The target was a carrier domain-containing protein, or possibly one domain of it. Its site was a largely helical surface, with a cluster of methionines flanked by a tryptophan and several polar side chains.

Target sequence: MSLSKDKMRADIAEALEIAPEEITDEANLFDLGLDSMRLMSLVMTWQDEGEEGDLSEIWEHQTFGAWWGVVAAQRAGA

The starting design, an 81-residue minibinder: SAEWKRTKKMFKKAMEMLKNLPESIARYYMYGFARQAVDRGYAGKEELLELKEIGKNDPYHGEVYEQALDEVIAELEEENN

Predicted starting complex, target first:
Amino acid sequence: MSLSKDKMRADIAEALEIAPEEITDEANLFDLGLDSMRLMSLVMTWQDEGEEGDLSEIWEHQTFGAWWGVVAAQRAGA
Amino acid sequence: SAEWKRTKKMFKKAMEMLKNLPESIARYYMYGFARQAVDRGYAGKEELLELKEIGKNDPYHGEVYEQALDEVIAELEEENN
């Protein structure tokens, strides 16, 4: 199944052990406890589940909305 | 071990994802990755030296990966002395 915004939020929430409701578009994911290894583990999971786009740009952003924007842009321009 | 094998896979994937990003960003994330691998018990000095060998020939950011890994190795040596 393709990665949805709701699934991305849920996967990040599970990795951080927080409620999905804490992850708003403006939420800074590193302030919520994300780190380099967890970011890489999430990306590997999404690519294993079939997300084919280049997600490298998410490393330049810190907010959930920006991360989803990277994924959404890959689908529009891929 | 299985954890170390997975950690090496993550390291190689990180290098691929960071290749087109600025050097400062690549260094920051690689330092964090190595630091966290040590803090979680997945890596010691020997493991970090193995990562240096894997990353040294990276045509995009090999020098800054080496710098980041050397920084963590130096920190480990201070912590163990």
């Amino acid at each position: 199944m393709s990665l949805s915004k709701d699934k991305m939020r849920a996967d990040i929430a599970e990795a951080l052990e927080i409620a999905p409701e804490e992850i708003t578009d403006e939420a800074n994911l590193f302030d919520l406890g994300l780190d380099s290894m967890r970011l890489m583990s999430l990306v590997m999971t999404w690519q294993d589940e079939g997300e084919e786009g280049d997600l490298s740009e998410i490393w330049e952003h810190q907010t959930f909305g920006a991360w989803w924007g990277v994924v959404a842009a890959q689908r529009a321009g891929a | 071990s299985a954890e170390w094998k997975r950690t090496k896979k993550m390291f190689k994937k990180a290098m691929e994802m960071l290749k087109n990003l600025p050097e400062s960003i690549a260094r920051y994330y690689m330092y964090g990755f190595a630091r966290q691998a040590v803090d979680r018990g997945y890596a010691g000095k020997e493991e970090l030296l193995e990562l240096k060998e894997i990353g040294k020939n990276d045509p995009y950011h090999g020098e800054v990966y080496e710098q980041a890994l050397d920084e963590v190795i130096a920190e480990l040596e201070e912590e163990n002395n």

The binder met the site mainly through its first two helices and the loop between them. The structures and binding effects described here, however plausible, were all computed rather than measured.

With glutamine in place of Met17 in the binder's first helix, binding was predicted to be far poorer. The methionine had nestled among the target's Met40, Val43, Leu55 and Trp59, and no reliable complex emerged without it. In this background, a polar amide apparently could not replace that hydrophobic packing.

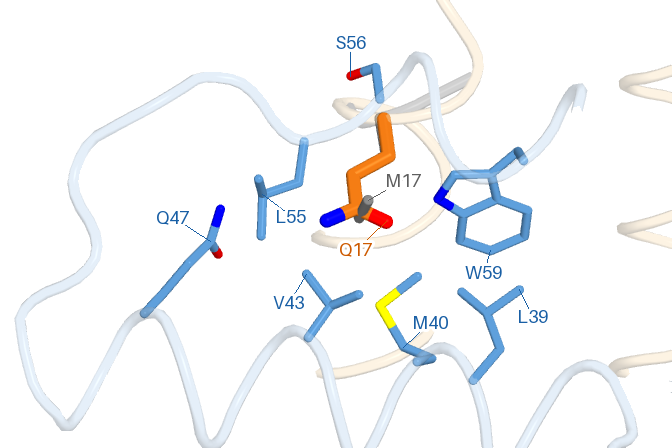
Glutamine (orange) in place of Met17 (gray), laid onto the earlier pose, with target residues including Met40, Val43, Leu55 and Trp59 in blue. The close-ups each come from a single predicted structure, whose polar contacts are dashed; the text goes by what most predictions agree on, which may be fewer bonds.

The next candidate had lysine in place of Met10, and its computed affinity was far below that of the running best, still the starting design. From the first helix, Met10 had lain against the target's Met37, Met40, Ser41 and Met44. The variant could not be placed with confidence, probably because burying a charge among methionines is costly.

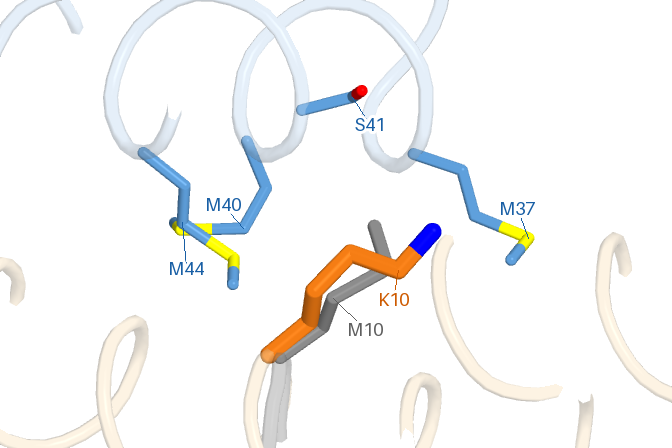
Lysine in place of Met10, overlaid on the earlier pose beside target Met37, Met40, Ser41 and Met44.

With tyrosine in place of Arg6 and aspartate in place of Lys13, the binder was expected to bind much less avidly. Both positions lay on the first helix: Arg6 had hydrogen-bonded to target Ser41, while Lys13 had rested on target Met40 and Met44 and hydrogen-bonded to Gln47. Aspartate lacks lysine's reach and reverses its charge, but the pose was uncertain and either edit could have been responsible.

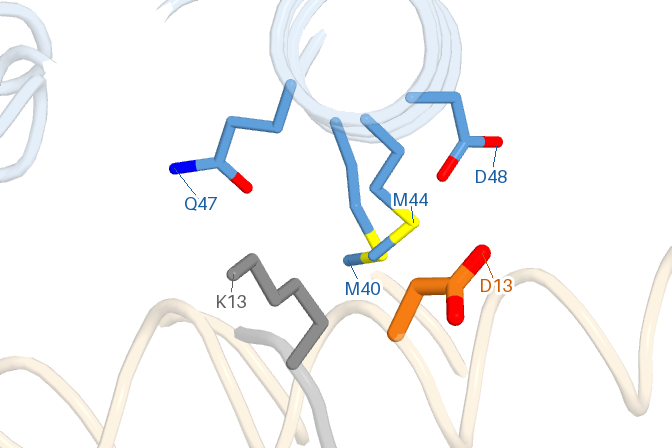
Aspartate in place of Lys13, near target Met40, Met44, Gln47 and Asp48.

With aspartate in place of Gly32, on the second helix, the binder outperformed the running best in predicted binding. Glycine had only grazed target Ser36, whereas aspartate hydrogen-bonded to both its side chain and its backbone. The binder's Tyr29 and Phe33 also gained contact with that serine, and Ala14 with target Met40. These gains presumably outweighed the like charge of target Asp35 nearby and the loss of binder Gln36's hydrogen bonds to the target backbone. Asp32 was carried forward.

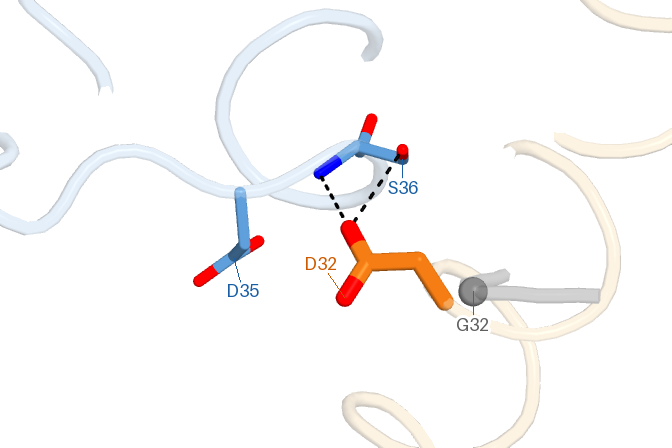
Aspartate in place of Gly32, beside target Asp35 and Ser36.

With threonine in place of Lys13 and asparagine in place of Asp32, the modelled binder held the target far less firmly and had no well-defined pose. Lys13 had been leaning on target Met40, and Asp32 bonding to Ser36. A neutral amide generally accepts hydrogen bonds less strongly than a carboxylate, though the short threonine may have mattered as much.

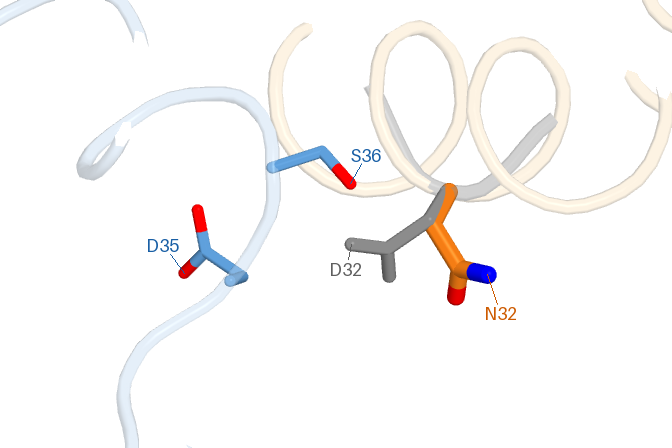
Asparagine in place of Asp32, superimposed on the earlier pose with target Asp35 and Ser36.

In the candidate with valine in place of Met10 and threonine in place of Ala14, predicted recognition of the target was essentially intact. Valine still reached target Met40 and Met44, though not Met37 or Ser41. Threonine kept alanine's contacts with target Met40 and Trp59, and binder Phe33 added a backbone hydrogen bond to Ser36. A smaller hydrophobic residue thus seemed tolerable at position 10, but neither edit was retained.

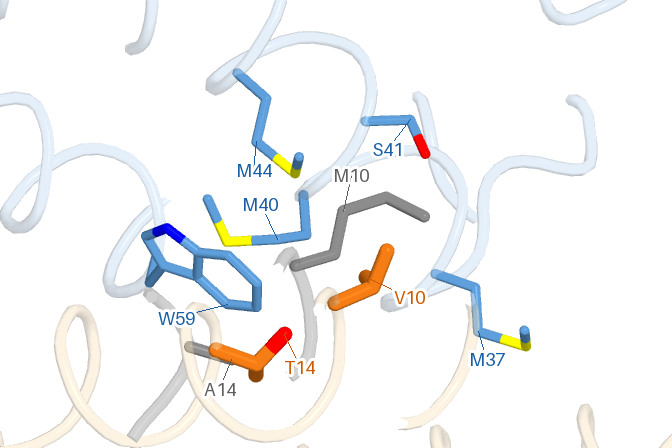
Valine in place of Met10 and threonine in place of Ala14, facing target Met37, Met40, Met44 and Trp59.

When phenylalanine was put in place of Arg6 and asparagine in place of Arg40, binding was predicted to be comparable. Phenylalanine traded the hydrogen bond to target Ser41 for packing on Met44. On the second helix, asparagine gave up a salt bridge to target Asp35 but also removed a positive charge from beside target Arg38. Gains and losses may have cancelled, and the running best stood.

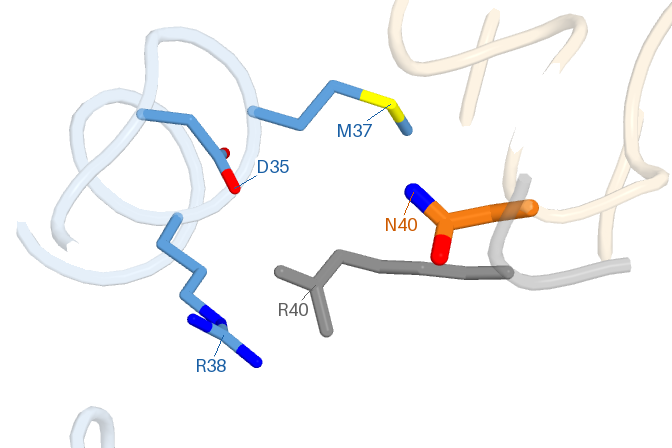
Asparagine in place of binder Arg40, near target Asp35, Met37 and Arg38.

Another candidate combined glutamine in place of Met17 with glycine in place of Tyr29, and its computed affinity was higher than that of the running best. Glutamine lost touch with target Val43 and Leu55, stayed against Met40, Ser56 and Trp59, and hydrogen-bonded to the Ser56 backbone. Glycine, on the second helix, surrendered tyrosine's contacts with target Trp59 but kept the backbone hydrogen bond to Ser36. The same glutamine had fared badly alone, so context evidently mattered, perhaps through Asp32 or the room left by the tyrosine. Both edits were carried forward.

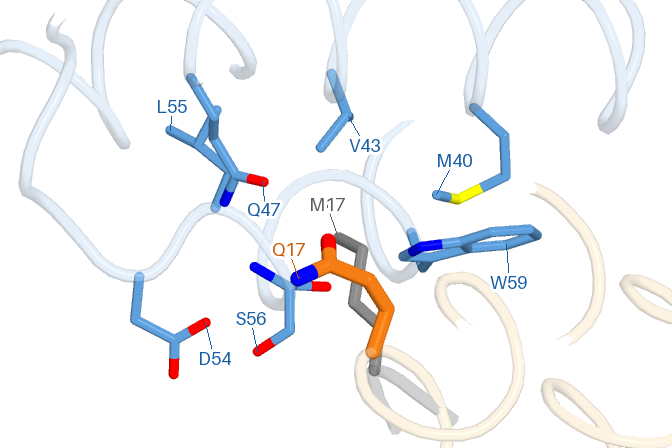
Glutamine in place of Met17, among target Met40, Val43, Leu55, Ser56 and Trp59.

With glutamine in place of Lys13, the binder was expected to bind far less avidly, and its position on the target became uncertain. In the running best, the lysine simply lay against target Met44. This lone edit showed that the position was sensitive, although so modest a contact did not explain why.

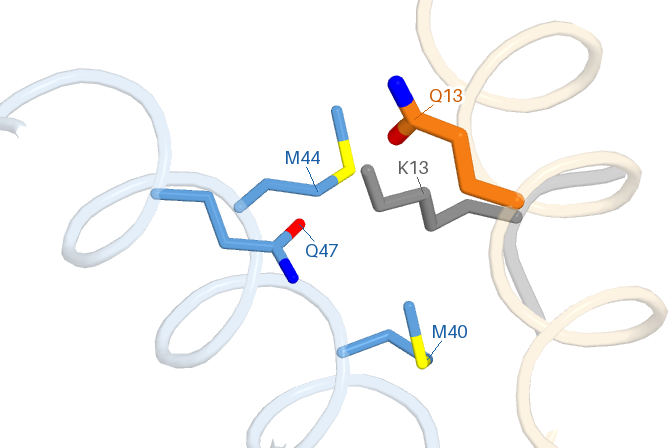
Glutamine in place of Lys13, laid onto the earlier pose near target Met40, Met44 and Gln47.

With tyrosine in place of both Lys13 and Gly29, the binder fell far short of the running best in predicted binding. Lys13 had touched target Met44, and Gly29 had bonded to Ser36; no trustworthy arrangement emerged for their replacements. Restoring the original residue at 29 therefore did not make up for losing the lysine, and may have added a cost of its own.

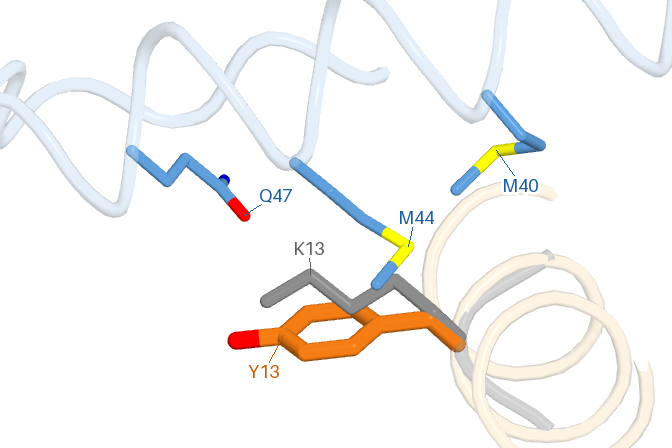
Tyrosine in place of Lys13, overlaid on the earlier pose with target Met40, Met44 and Gln47.

With methionine in place of Leu18 and valine in place of Leu21, the modelled grip on the target was much weaker. Leu18, on the first helix, and Leu21, in the following loop, had both pressed against target Trp59, with Leu21 also meeting Glu60. The variant found no convincing pose despite staying hydrophobic, which suggested that shape mattered at one or both positions.

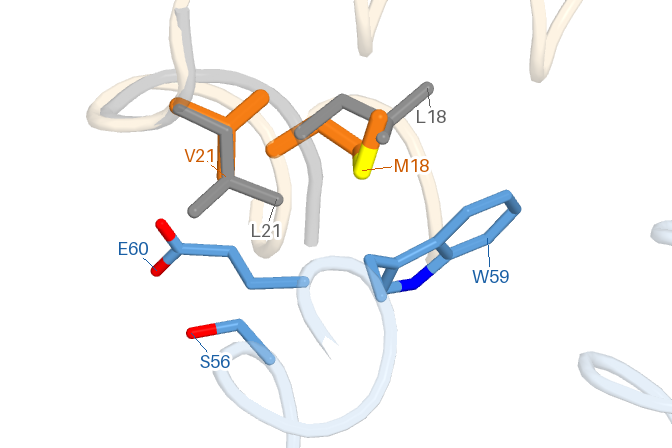
Methionine in place of Leu18 and valine in place of Leu21, set on the earlier pose by target Ser56, Trp59 and Glu60.

In the candidate with serine in place of Lys13 and tyrosine in place of Ala14, predicted recognition was far poorer. The binder sat differently: residue 13 moved from target Met44 to Trp59, and the tyrosine spread over Ser36, Met37, Met40 and Trp59, where alanine had touched only Met40. The ring may have been too bulky for the original fit, though the lysine was lost as well.

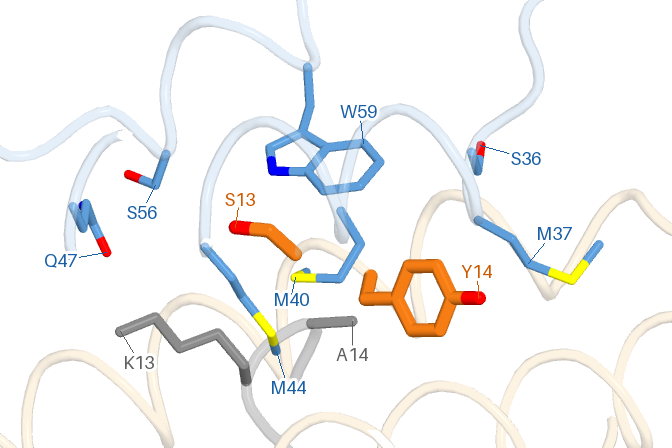
Tyrosine in place of Ala14 and serine in place of Lys13, with target Ser36, Met37, Met40, Met44 and Trp59.

When tyrosine was put in place of Thr7 and tryptophan in place of Leu21, binding was predicted to be much worse. Thr7, on the first helix, had just brushed target Met37, while Leu21 had fitted against Trp59 and Glu60. Either large ring might have crowded the interface, but the complex was too uncertain to tell.

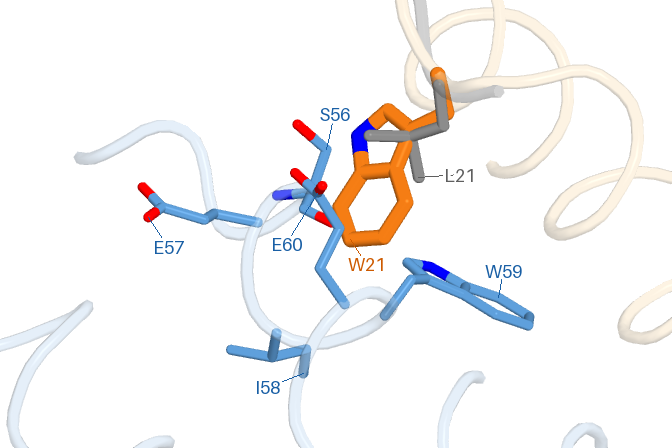
Tryptophan in place of Leu21, superimposed on the earlier pose alongside target Ser56 through Glu60.

For the candidate with valine in place of Leu21 and serine in place of Asp32, computed affinity was far lower, with no dependable pose. Both side chains became shorter, plausibly loosening the packing on target Trp59 and Glu60, the hydrogen bonding to Ser36, or both.

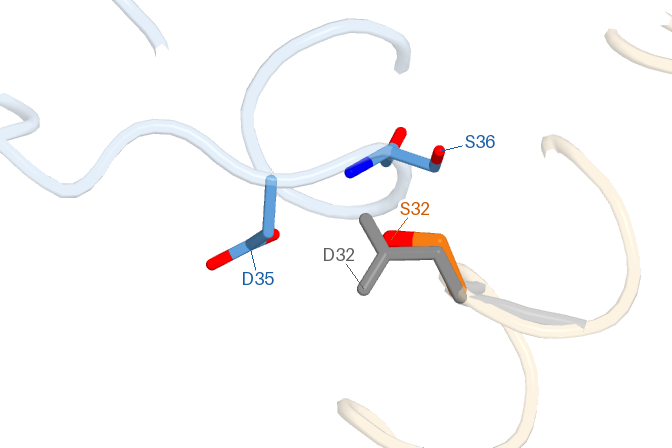
Serine in place of Asp32, laid onto the earlier pose next to target Asp35 and Ser36.

With lysine in place of both Leu21 and Ile25, the binder was expected to bind much less avidly. Ile25, on the second helix, had joined Leu21 in covering target Trp59 and Glu60. Lysines could in principle pair with that glutamate, but no credible complex formed, hinting that nonpolar contact with the tryptophan was worth more.

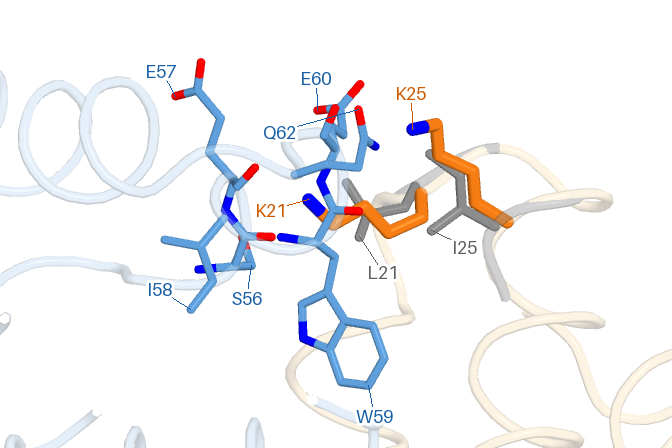
Lysines in place of Leu21 and Ile25, overlaid on the earlier pose near target Glu57, Trp59 and Glu60.

With tyrosine in place of Lys13 and valine in place of Phe33, the binder greatly underperformed the running best in predicted binding and could not be placed reliably. Lys13 had met target Met44, and Phe33, on the second helix, had covered Ser36 and Met37. Valine may have left a gap, but the sensitivity of position 13 could have sufficed.

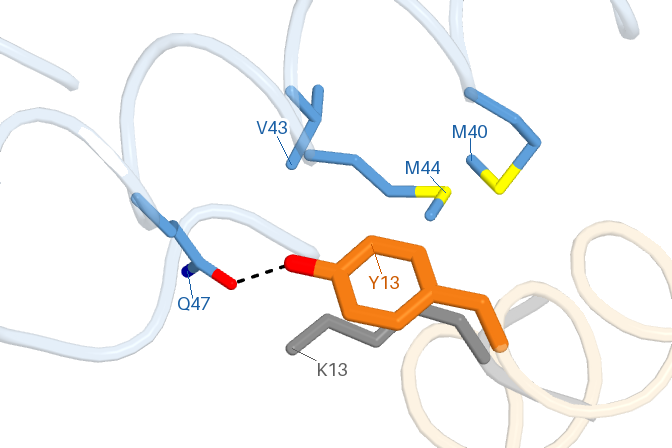
Tyrosine in place of Lys13, beside target Met40, Val43, Met44 and Gln47.

With leucine in place of Lys9 and histidine in place of Gly29, the modelled binder held the target far more firmly. Histidine packed against target Phe30, Ser36 and Trp59, hydrogen-bonding to Ser36 and to the Trp59 backbone, where glycine had offered only a backbone bond to the serine. Leucine, on the first helix, merely skimmed target Met44, on which lysine had rested. Elsewhere, binder Arg40 regained contact with target Arg38, and Ile25 left target Glu60. The contacts pointed to histidine as the likelier contributor, though neither edit was tested alone. Both were kept.

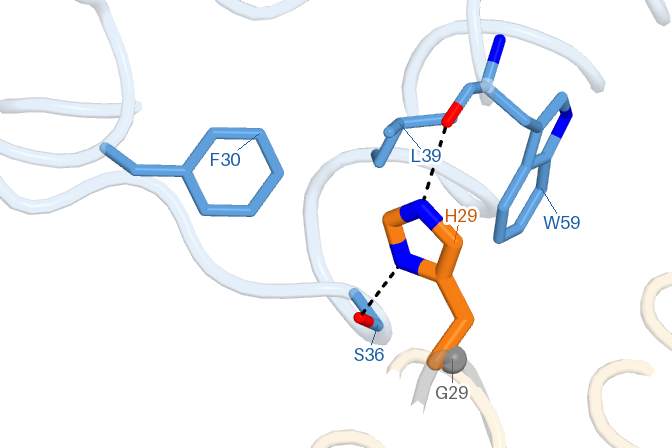
Histidine in place of Gly29, among target Phe30, Ser36, Leu39 and Trp59.

The candidate that added Leu9 and His29 was the best overall, far ahead of the start in predicted binding, and it also carried the earlier Gln17 and Asp32.

Final sequence: SAEWKRTKLMFKKAMEQLKNLPESIARYHMYDFARQAVDRGYAGKEELLELKEIGKNDPYHGEVYEQALDEVIAELEEENN

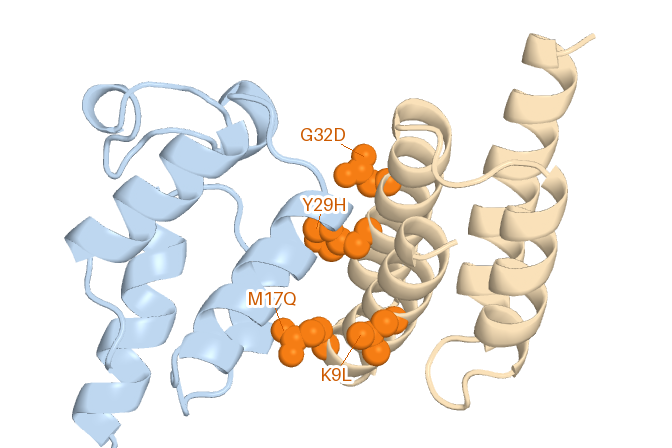
The whole final complex, with the target pale blue, the binder pale orange and the side chains that differ from the start as orange spheres.

Taken together, the predictions favored a binder that covered the target's methionines and Trp59 while hydrogen-bonding around its Ser36. Over the methionines, they favored a hydrophobic residue at binder position 10, lysine at 13, a small residue at 14 and probably phenylalanine at 33. Around the tryptophan, they favored keeping leucines at 18 and 21, with glutamine at 17 suitable once Asp32 was present and Tyr29 replaced. At the serine, they favored aspartate at 32 and a compact, hydrogen-bonding histidine at 29, while positions 6 and 40 appeared more forgiving. They argued against burying a charge at 10 or replacing Lys13 and, less certainly because the edits came in pairs, against bulky rings at 14 or 21, lysines at 21 and 25, and losing the carboxylate at 32.